# Shaping a nanobody interface against a DUF551 protein

A tryptophan set in a helix, its broad indole ring suited to packing against nonpolar side chains, was the most distinctive residue of the site studied here. It belonged to the target, a DUF551 domain-containing protein from Bacteroidales. All structures and outcomes below were computed, and binding was never measured.

Target sequence: MKKNIREAIKEHLYANAFATDPNNPGFVDRFFEHTKAAEWGADWRINSVWHDVKELPENNTWFLAQIGNDCFDTFTMRVESDRWKQWCKGMNIIRWSYIKDLLPNMED

Starting nanobody sequence: EVQLVESGGGLVQPGRSLTLSCAASGFSISGGPVGWYRQAPGKQRELVAAIGNIHPGYADSVKGRFTISRDNAKNSIYLQMNSLRPEDTALYYCAADDPDDGPLYWGQGTQVTVSS

Folding the sequences together gives this model.
């Protein structure tokens, strides 16, 4: 990203929430609270899309697998517990995410 | 008709090499994971090597000795087996998922026997 998510949140809130009077007594407190809530939500969204290898992906759903530190590959496969365990060990999968959860927000 | 056909097995001495091939017909292996499994008599079938679209993975017992590859244009999967050991003796199967929501397909197997 060209700027970090915290900077983007602050710019958005400042531009939209307090265009009229930054000297309002509640301005700093509400701006801070909204910034913290937005930061929490953004962090949660980023972190929540990744699954531990103990979780089985749904059958026939495309997912992105992280292989070791620097490598990624995509799969769709039929998943059974023993097959998944062998696959993760053999491929060195350390975490995975559904492709649909990584796409830009494409509303139905 | 969907088929996976393995070839290249045989009897070899310890320390030698074999190349297994698996030709798929009736579906495309592109986009789906593929793998080589083996089963020794009285044992469970175990994954030996797997490859996604790009990246291979291996069982610990074969790392550094075996290399899996795929040629999507030829709809084929390969296993190069070097430095073979008696414990590699097994019936070797290729397996592939049909990425178009098909079942997991299995070949009939090719026997590899490593003995002096």
């Amino acid at each position: 990203m060209k700027k970090n998510i915290r900077e983007a949140i602050k710019e958005h809130l400042y531009a939209n929430a307090f265009a009229t009077d930054p000297n309002n007594p509640g301005f700093v407190d509400r701006f801070f609270e909204h910034t913290k809530a937005a930061e929490w939500g953004a962090d949660w969204r980023i972190n929540s899309v990744w699954h531990d290898v103990k979780e089985l992906p749904e059958n026939n759903t495309w997912f992105l697998a992280q292989i070791g530190n620097d490598c990624f590959d995509t799969f769709t496969m039929r998943v059974e517990s023993d097959r998944w365990k062998q696959w993760c060990k053999g491929m060195n999968i350390i975490r995975w995410s559904y492709i649909k959860d990584l796409l830009p927000n494409m509303e139905d | 008709e969907v088929q996976l056909v393995e070839s290249g097995g045989g009897l070899v001495q310890p320390g030698r090499s074999l190349t297994l091939s698996c030709a798929a017909s009736g579906f495309s292996i592109s986009g789906g994971p593929v793998g080589w499994y083996r089963q020794a008599p009285g044992k469970q079938r175990e994954l030996v090597a797997a490859i996604g679209n790009i990246h291979p993975g291996y069982a610990d017992s074969v790392k550094g000795r075996f290399t899996i590859s795929r040629d999507n244009a030829k709809n084929s999967i390969y296993l190069q087996m070097n430095s073979l050991r008696p414990e590699d003796t097994a019936l070797y199967y290729c397996a592939a998922d049909d990425p178009d929501d098909g079942p997991l397909y299995w070949g009939q197997g090719t026997q590899v026997t490593v003995s002096s």

Each trial mutated the incumbent, the best design so far, in its binding loops, CDR1, CDR2 and CDR3. The first incumbent was the starting nanobody, which had no reliable predicted position on the target. Numbering runs sequentially along each chain, not by an antibody scheme.

## Trial 1: L104Y

L104Y left the ranking about the same, so the starting design was retained. Replacing this CDR3 leucine with tyrosine added an aromatic ring and a hydroxyl group, but neither version docked reliably enough to assign contacts.

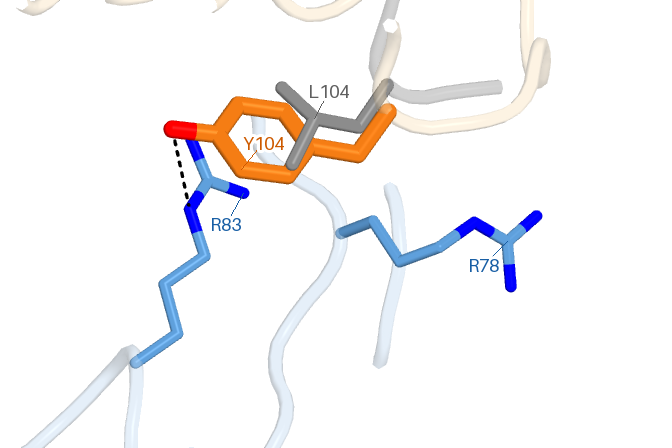
L104Y is shown with the old side chain in gray, the new one in orange, and target Arg78 and Arg83 in blue. Each close-up shows one of several predicted models, with close polar atoms joined by dashes; some don't hold up in repeat predictions, and the text doesn't count them.

## Trial 2: G31Y/P33A/P56T/G57F

The combination G31Y/P33A/P56T/G57F ranked worse than the incumbent. Across CDR1 and CDR2, two flexible glycines became aromatic and two rigid prolines were removed. The binder's placement remained uncertain, so no contact explained the decline.

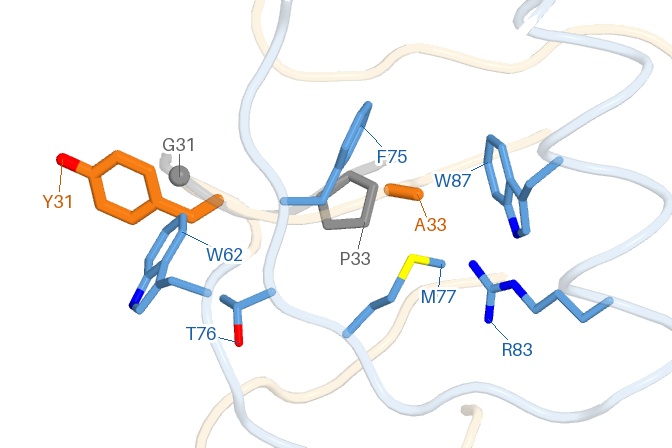
P33A and G31Y are shown with target residues including Trp62, Phe75, Met77 and Trp87.

## Trial 3: G32D/H55Y/G57A/L104I

G32D/H55Y/G57A/L104I gave a poorer predicted binder and was discarded. It added a negative charge to CDR1, enlarged two CDR2 residues and moved a side-chain branch point in CDR3. Without a dependable model of the complex, none could be singled out.

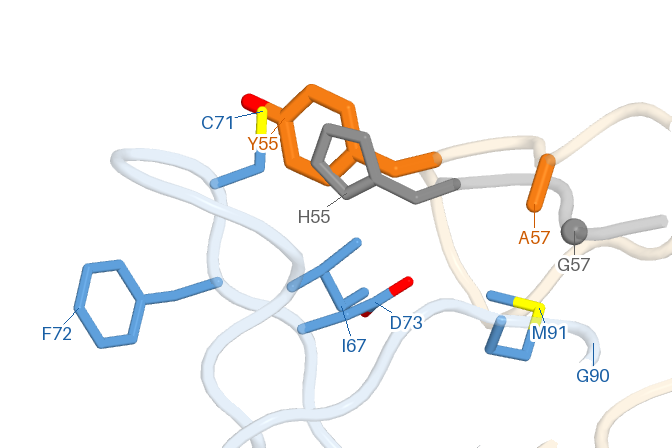
H55Y and G57A appear with target Ile67, Cys71, Phe72, Asp73, Gly90 and Met91.

## Trial 4: V34L/I54K/G57S

With V34L/I54K/G57S, the design ranked worse, and the incumbent stayed. CDR1 received a larger aliphatic residue, while CDR2 gained a positive charge and a hydroxyl group. Again, no well-defined interface emerged to explain the result.

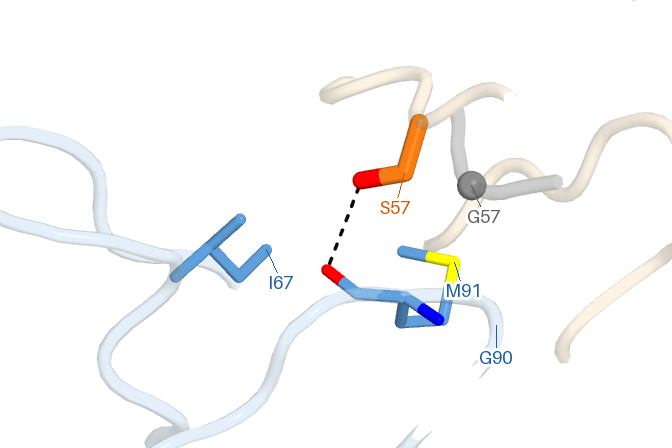
G57S is shown with target Ile67, Gly90 and Met91.

## Trial 5: G32T/G57S/Y58F/D101E

G32T/G57S/Y58F/D101E ranked about level with the incumbent and was not adopted. Unlike its parent, it had identifiable contacts. Binder Thr32 rested against target Thr76, and binder Ser57 lay against target Met91 and hydrogen-bonded to its backbone. The new Phe58 found no consistent partner, while Glu101 only grazed target Arg78. An interpretable interface did not by itself improve the ranking.

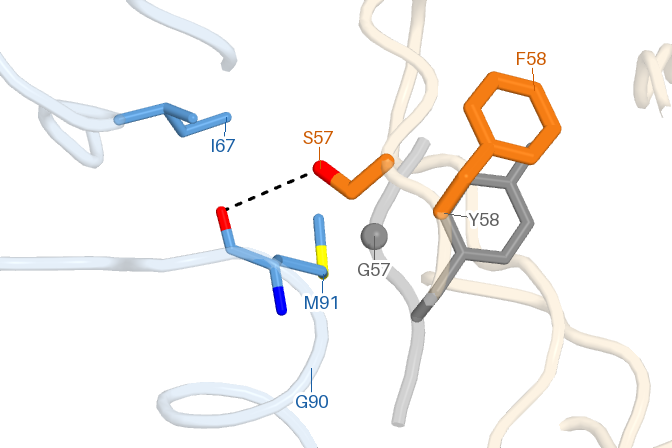
G57S and Y58F appear with target Ile67, Gly90 and Met91.

## Trial 6: N53H

N53H made no appreciable difference to the ranking, and Asn53 was kept. Although the parent's contacts were undefined, the CDR2 histidine settled against a target strand, touching Asp73, bonding to it through the binder backbone, and hydrogen-bonding to Thr74. These contacts brought no clear predicted advantage.

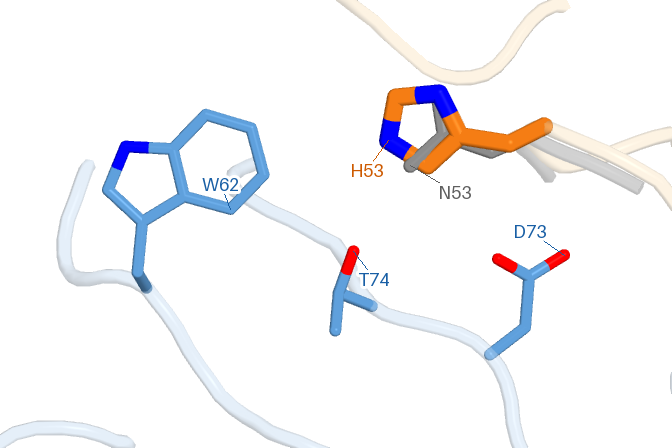
N53H is shown with target Trp62, Asp73 and Thr74.

## Trial 7: H55D/D101T/G102W/L104W

The H55D/D101T/G102W/L104W variant was a poorer predicted binder than the starting design. It added an acid to CDR2, removed one from CDR3 and introduced two tryptophans. Large rings can bury much surface when they find a matching site, but here no reliable docking resulted.

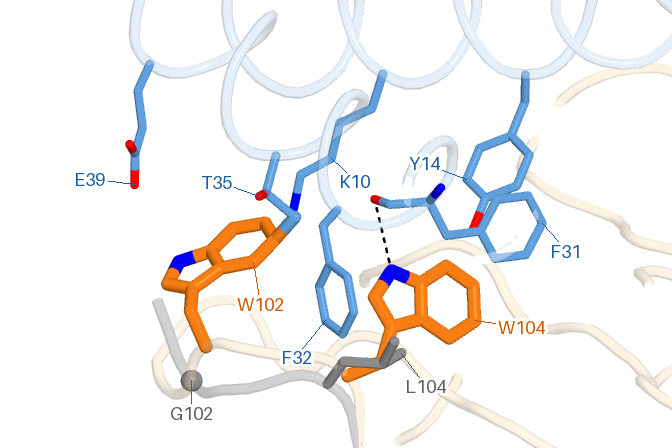
L104W and G102W appear with target residues including Tyr14, Phe31 and Phe32, with the old binder superimposed on the new pose.

## Trial 8: D101Y

D101Y ranked better and became the incumbent. Whereas Asp101 had no assignable partners, the CDR3 tyrosine packed against target loop residues Asn60, Thr61, Trp62 and Thr76. An aromatic ring with a polar tip probably suited this uncharged patch better than a short carboxylate, which is costly to remove from water.

The rest of the interface could now be read as well. CDR2 lay along the target strand around Asp73, and binder Pro33 met the target's helical tryptophan, Trp87.

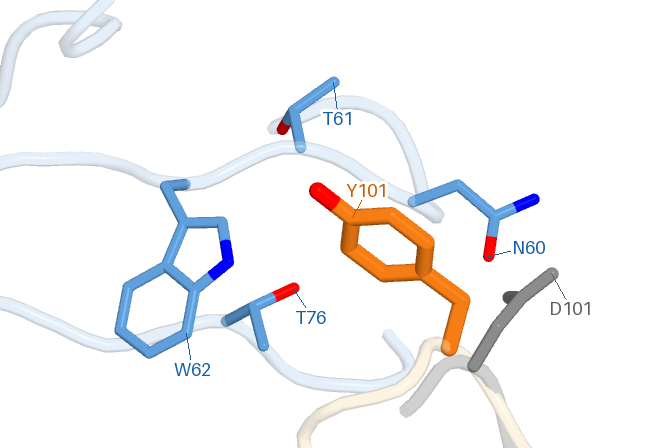
D101Y is shown with target Asn60, Thr61, Trp62 and Thr76.

## Trial 9: G52Y/N53T/L104Y

G52Y/N53T/L104Y ranked far worse than the new incumbent. Binder Gly52 had brushed target Asp73, Phe75, Trp87 and Met91, binder Asn53 had hydrogen-bonded to target Asp73 and Thr74, and binder Leu104 had leaned on target Arg83. The variant lost its defined placement. Crowding at position 52 was a plausible cause, though it was not tested separately.

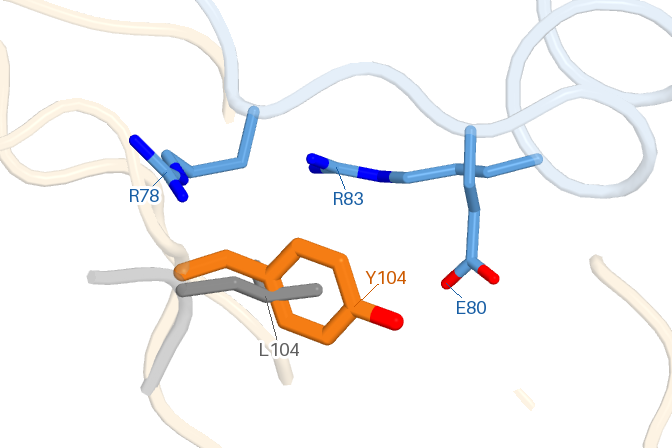
L104Y appears with target Arg78, Glu80 and Arg83, with the variant superimposed on the earlier design's pose.

## Trial 10: H55R

On its own, H55R produced a poorer predicted binder and was rejected. Binder His55 had packed against target Ile67, Cys71 and Asp73, hydrogen-bonded to the backbone of Phe72, and used its own backbone to bond to Asp73. With arginine, the docking became uncertain. In this version of CDR2, the compact ring may have helped hold the loop against the strand.

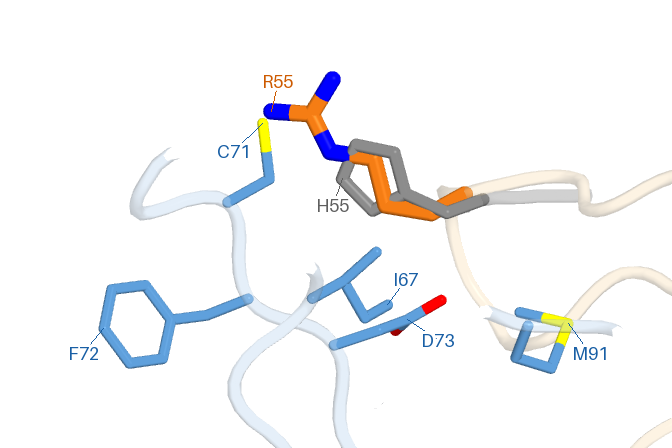
H55R is shown with target Ile67, Cys71, Phe72, Asp73 and Met91.

## Trial 11: G31Y/G57F/Y101D

A far poorer predicted binder came from this trial's G31Y/G57F/Y101D combination, which could not be placed reliably. It removed the Tyr101 ring from its target patch. It also added bulk where binder Gly31 had skimmed target Trp62 and Phe75, and where binder Gly57 had skimmed target Gly90 and Met91. Lost packing and new crowding could both have contributed.

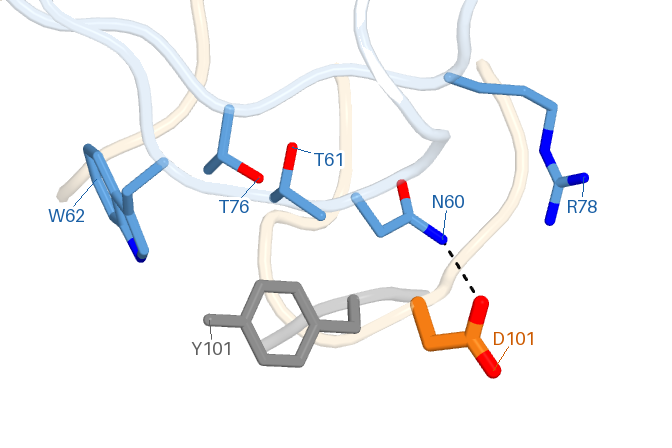
Y101D appears with target Asn60, Thr61, Trp62, Thr76 and Arg78.

## Trial 12: G52F/N53H/I54K

G52F/N53H/I54K ranked far worse, leaving the incumbent in place. Binder residues 53 and 54 had both made backbone hydrogen bonds to target Asp73, beside the light contacts of Gly52, but the variant had no dependable interface. As in trial 9, a ring at position 52 may have displaced CDR2, although the accompanying mutations prevented a firm conclusion.

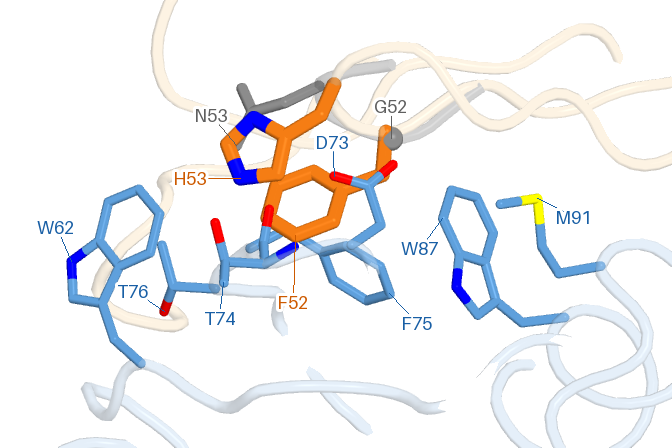
G52F and N53H appear with target residues including Asp73, Phe75 and Trp87, with the variant superimposed on the earlier design's pose.

## Trial 13: P33A/N53Q/P56T

P33A/N53Q/P56T yielded a better predicted binder, and all three mutations were carried forward. Binder Pro33 had contacted target Phe75, Thr76, Met77 and Trp87, of which alanine kept only Trp87. The longer Gln53 gave up asparagine's hydrogen bonds to target Thr74 and packed against Trp62 and Thr74, while preserving its backbone bond to Asp73. Binder Thr56, like the proline before it, only grazed target Met91.

In CDR3, the backbones of Tyr101 and Gly102 gained hydrogen bonds to target Arg78. Removing two prolines may have let the binder settle differently, but the benefit belonged to the set.

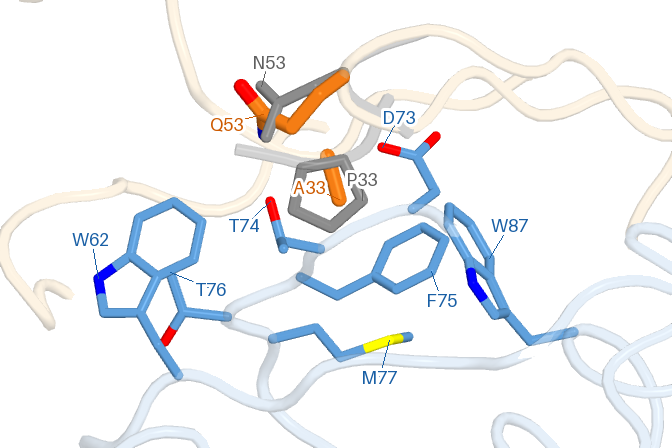
P33A and N53Q are shown with target residues including Trp62, Asp73, Thr74 and Trp87.

## Trial 14: I29V/G32A/V34A/H55R

The I29V/G32A/V34A/H55R design ranked better and took over as incumbent. Before and after, binder positions 29 and 32 had no persistent contacts, and position 34 scarcely reached target Trp87. Arg55 preserved histidine's packing against target Ile67, Cys71 and Asp73 and its backbone bond to Asp73. Binder Gln53 gained packing against that same aspartate.

Arginine's positive charge might complement Asp73, but no salt bridge was seen, and H55R had hurt in trial 10. Either the altered loops now accommodated it, or the CDR1 mutations supplied the gain.

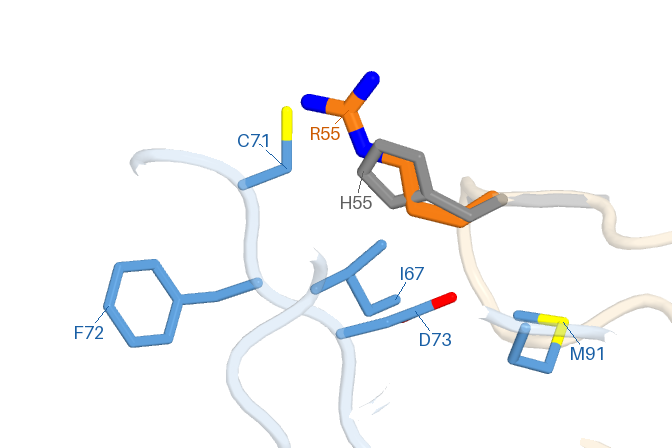
H55R appears with target Ile67, Cys71, Phe72, Asp73 and Met91.

## Trial 15: I54R

After I54R, the ranking was essentially unchanged, and isoleucine stayed. Both residues hydrogen-bonded to target Asp73 through the binder backbone, which probably explained why such different side chains were interchangeable.

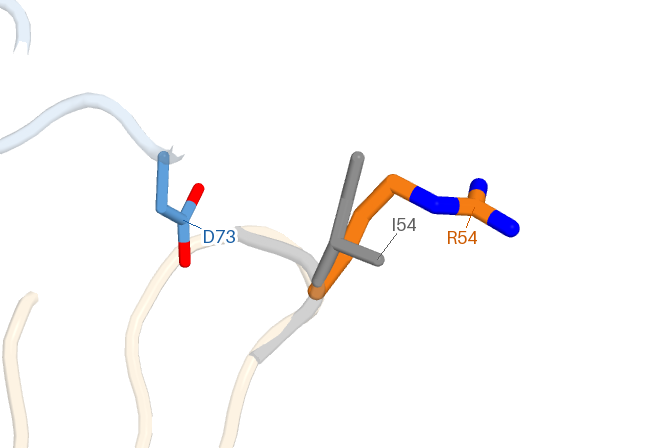
I54R is shown with target Asp73.

## Trial 16: G31R/R55I/D97N/G102K

G31R/R55I/D97N/G102K ranked far worse, and the binder lost its defined position. Binder Asp97 had packed against target Met77, hydrogen-bonded to the Arg78 backbone and formed a salt bridge with Arg83, which neutral asparagine could not reproduce. Lysine replaced the Gly102 that had bonded to target Arg78, possibly adding repulsion. Losing Arg55 from the strand contact, or enlarging Gly31 beside target Trp62, could also have mattered.

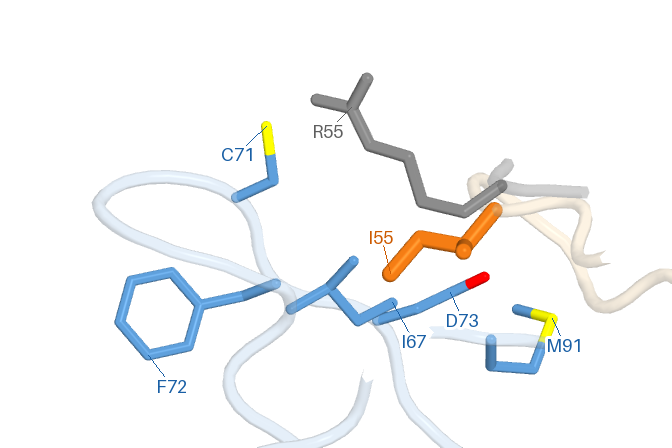
R55I appears with target residues including Ile67, Cys71 and Asp73, with the variant superimposed on the earlier design's pose.

## Trial 17: A33T/Y58D/G102D

A33T/Y58D/G102D made a far poorer predicted binder and was dropped. Binder Thr33 kept alanine's packing against target Met77 and Trp87 and added a hydrogen bond to the Thr76 backbone. Binder position 58 kept its backbone-to-backbone bond with target Gly90. Asp102 bonded to target Asn60, but glycine's backbone bond to target Arg78 disappeared.

Elsewhere, binder Leu104 gained contact with Arg78, while Tyr101 lost packing against target Asn60 and Thr61, and Gln53 against target Asp73. The new contacts apparently did not compensate for the disturbed ones.

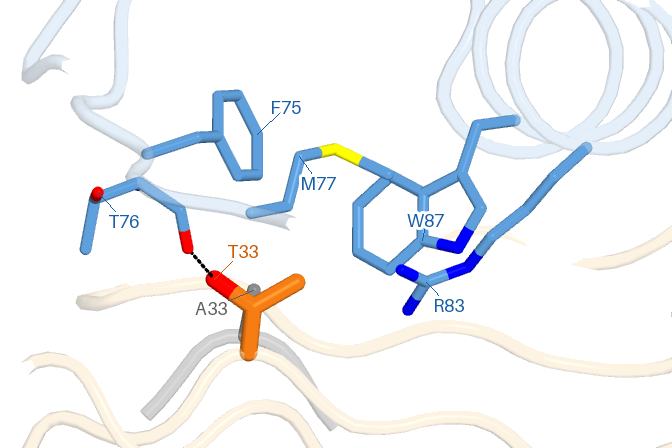
A33T is shown with target Phe75, Thr76, Met77, Arg83 and Trp87.

## Trial 18: A34V/Q53N/R55H/Y101D

A34V/Q53N/R55H/Y101D, which restored four starting residues, ranked far worse. Binder Asn53 and His55 retained backbone bonds to target Asp73, but the former lost all of glutamine's packing and the latter packed only against Ile67 and Cys71. Asp101 merely brushed target Asn60. Val34 still grazed target Trp87, while neighboring Ala33 lost target Met77. The surviving backbone bonds thus seemed insufficient without the surrounding packing.

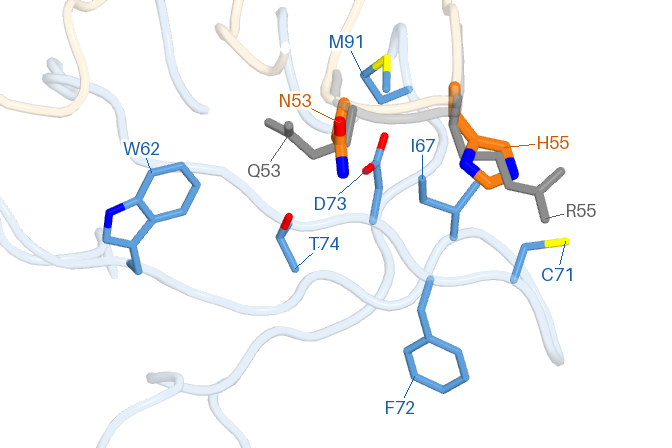
R55H and Q53N appear with target residues including Trp62, Ile67, Cys71, Asp73 and Thr74.

## Trial 19: Y101D

Y101D alone ranked worse, so tyrosine was retained. Its packing against target Asn60, Thr61, Trp62 and Thr76 shrank to a glancing contact with Asn60, and binder positions 101 and 102 both lost their backbone bonds to target Arg78. The ring therefore appeared to position the loop as well as cover the patch. The decline was smaller than in trial 18, suggesting that the other three reversions had together carried a cost.

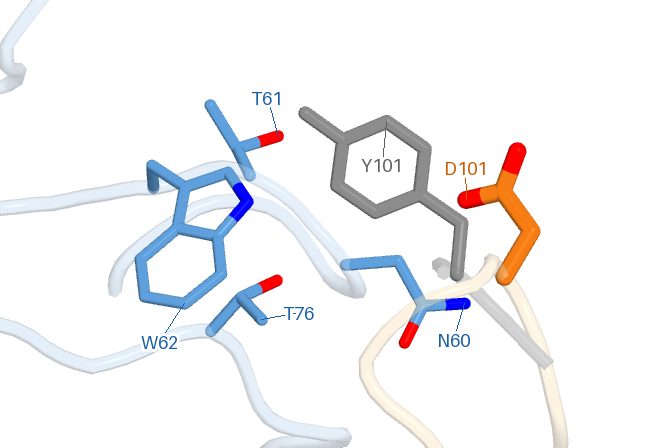
Y101D is shown with target Asn60, Thr61, Trp62 and Thr76.

## The resulting design

The best design came from trial 14 and carried I29V/G32A/P33A/V34A/N53Q/H55R/P56T/D101Y. It ranked far better than the start, and its interface was predicted with moderate confidence.

Final sequence: EVQLVESGGGLVQPGRSLTLSCAASGFSVSGAAAGWYRQAPGKQRELVAAIGQIRTGYADSVKGRFTISRDNAKNSIYLQMNSLRPEDTALYYCAADDPDYGPLYWGQGTQVTVSS

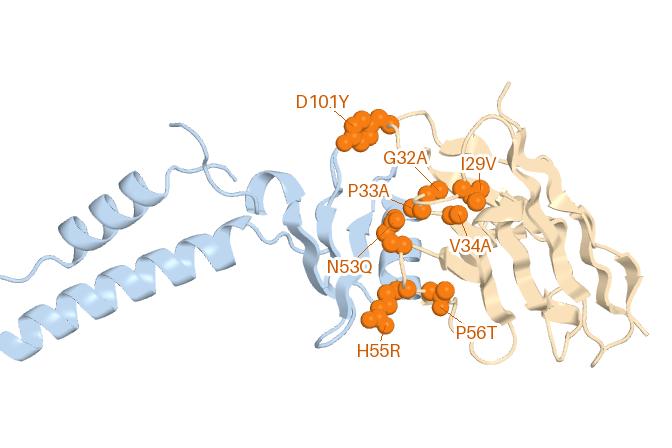
The whole final complex is shown with the target in pale blue, the binder in pale orange, and side chains that differ from the start as orange spheres.

## What the target wanted from a binder

The predictions most clearly favored tyrosine at binder position 101, covering the target patch around Trp62. Nearby, the best design placed Pro99 against that tryptophan, Gly102 at target Arg78, and the acidic Asp97 and nonpolar Leu104 against target Arg83.

In CDR2, the favored arrangement bonded the backbone of positions 53 to 55 to target Asp73, and that of Tyr58 to target Gly90. Glutamine at 53 added packing, position 54 accepted isoleucine or arginine, and the merit of arginine at 55 remained tied to its accompanying mutations. Target Trp87 was met by nonpolar side chains: the small Ala33 and Ala50, and framework Leu47. Framework Tyr37 added a hydrogen bond to target Arg83.

The predictions disfavored aspartate at 101. They also disfavored combinations that put aromatic rings at 52, bulky residues at 31 or 57, or large or charged residues at 102, as well as one that neutralized Asp97, although none of those mutations was tested alone.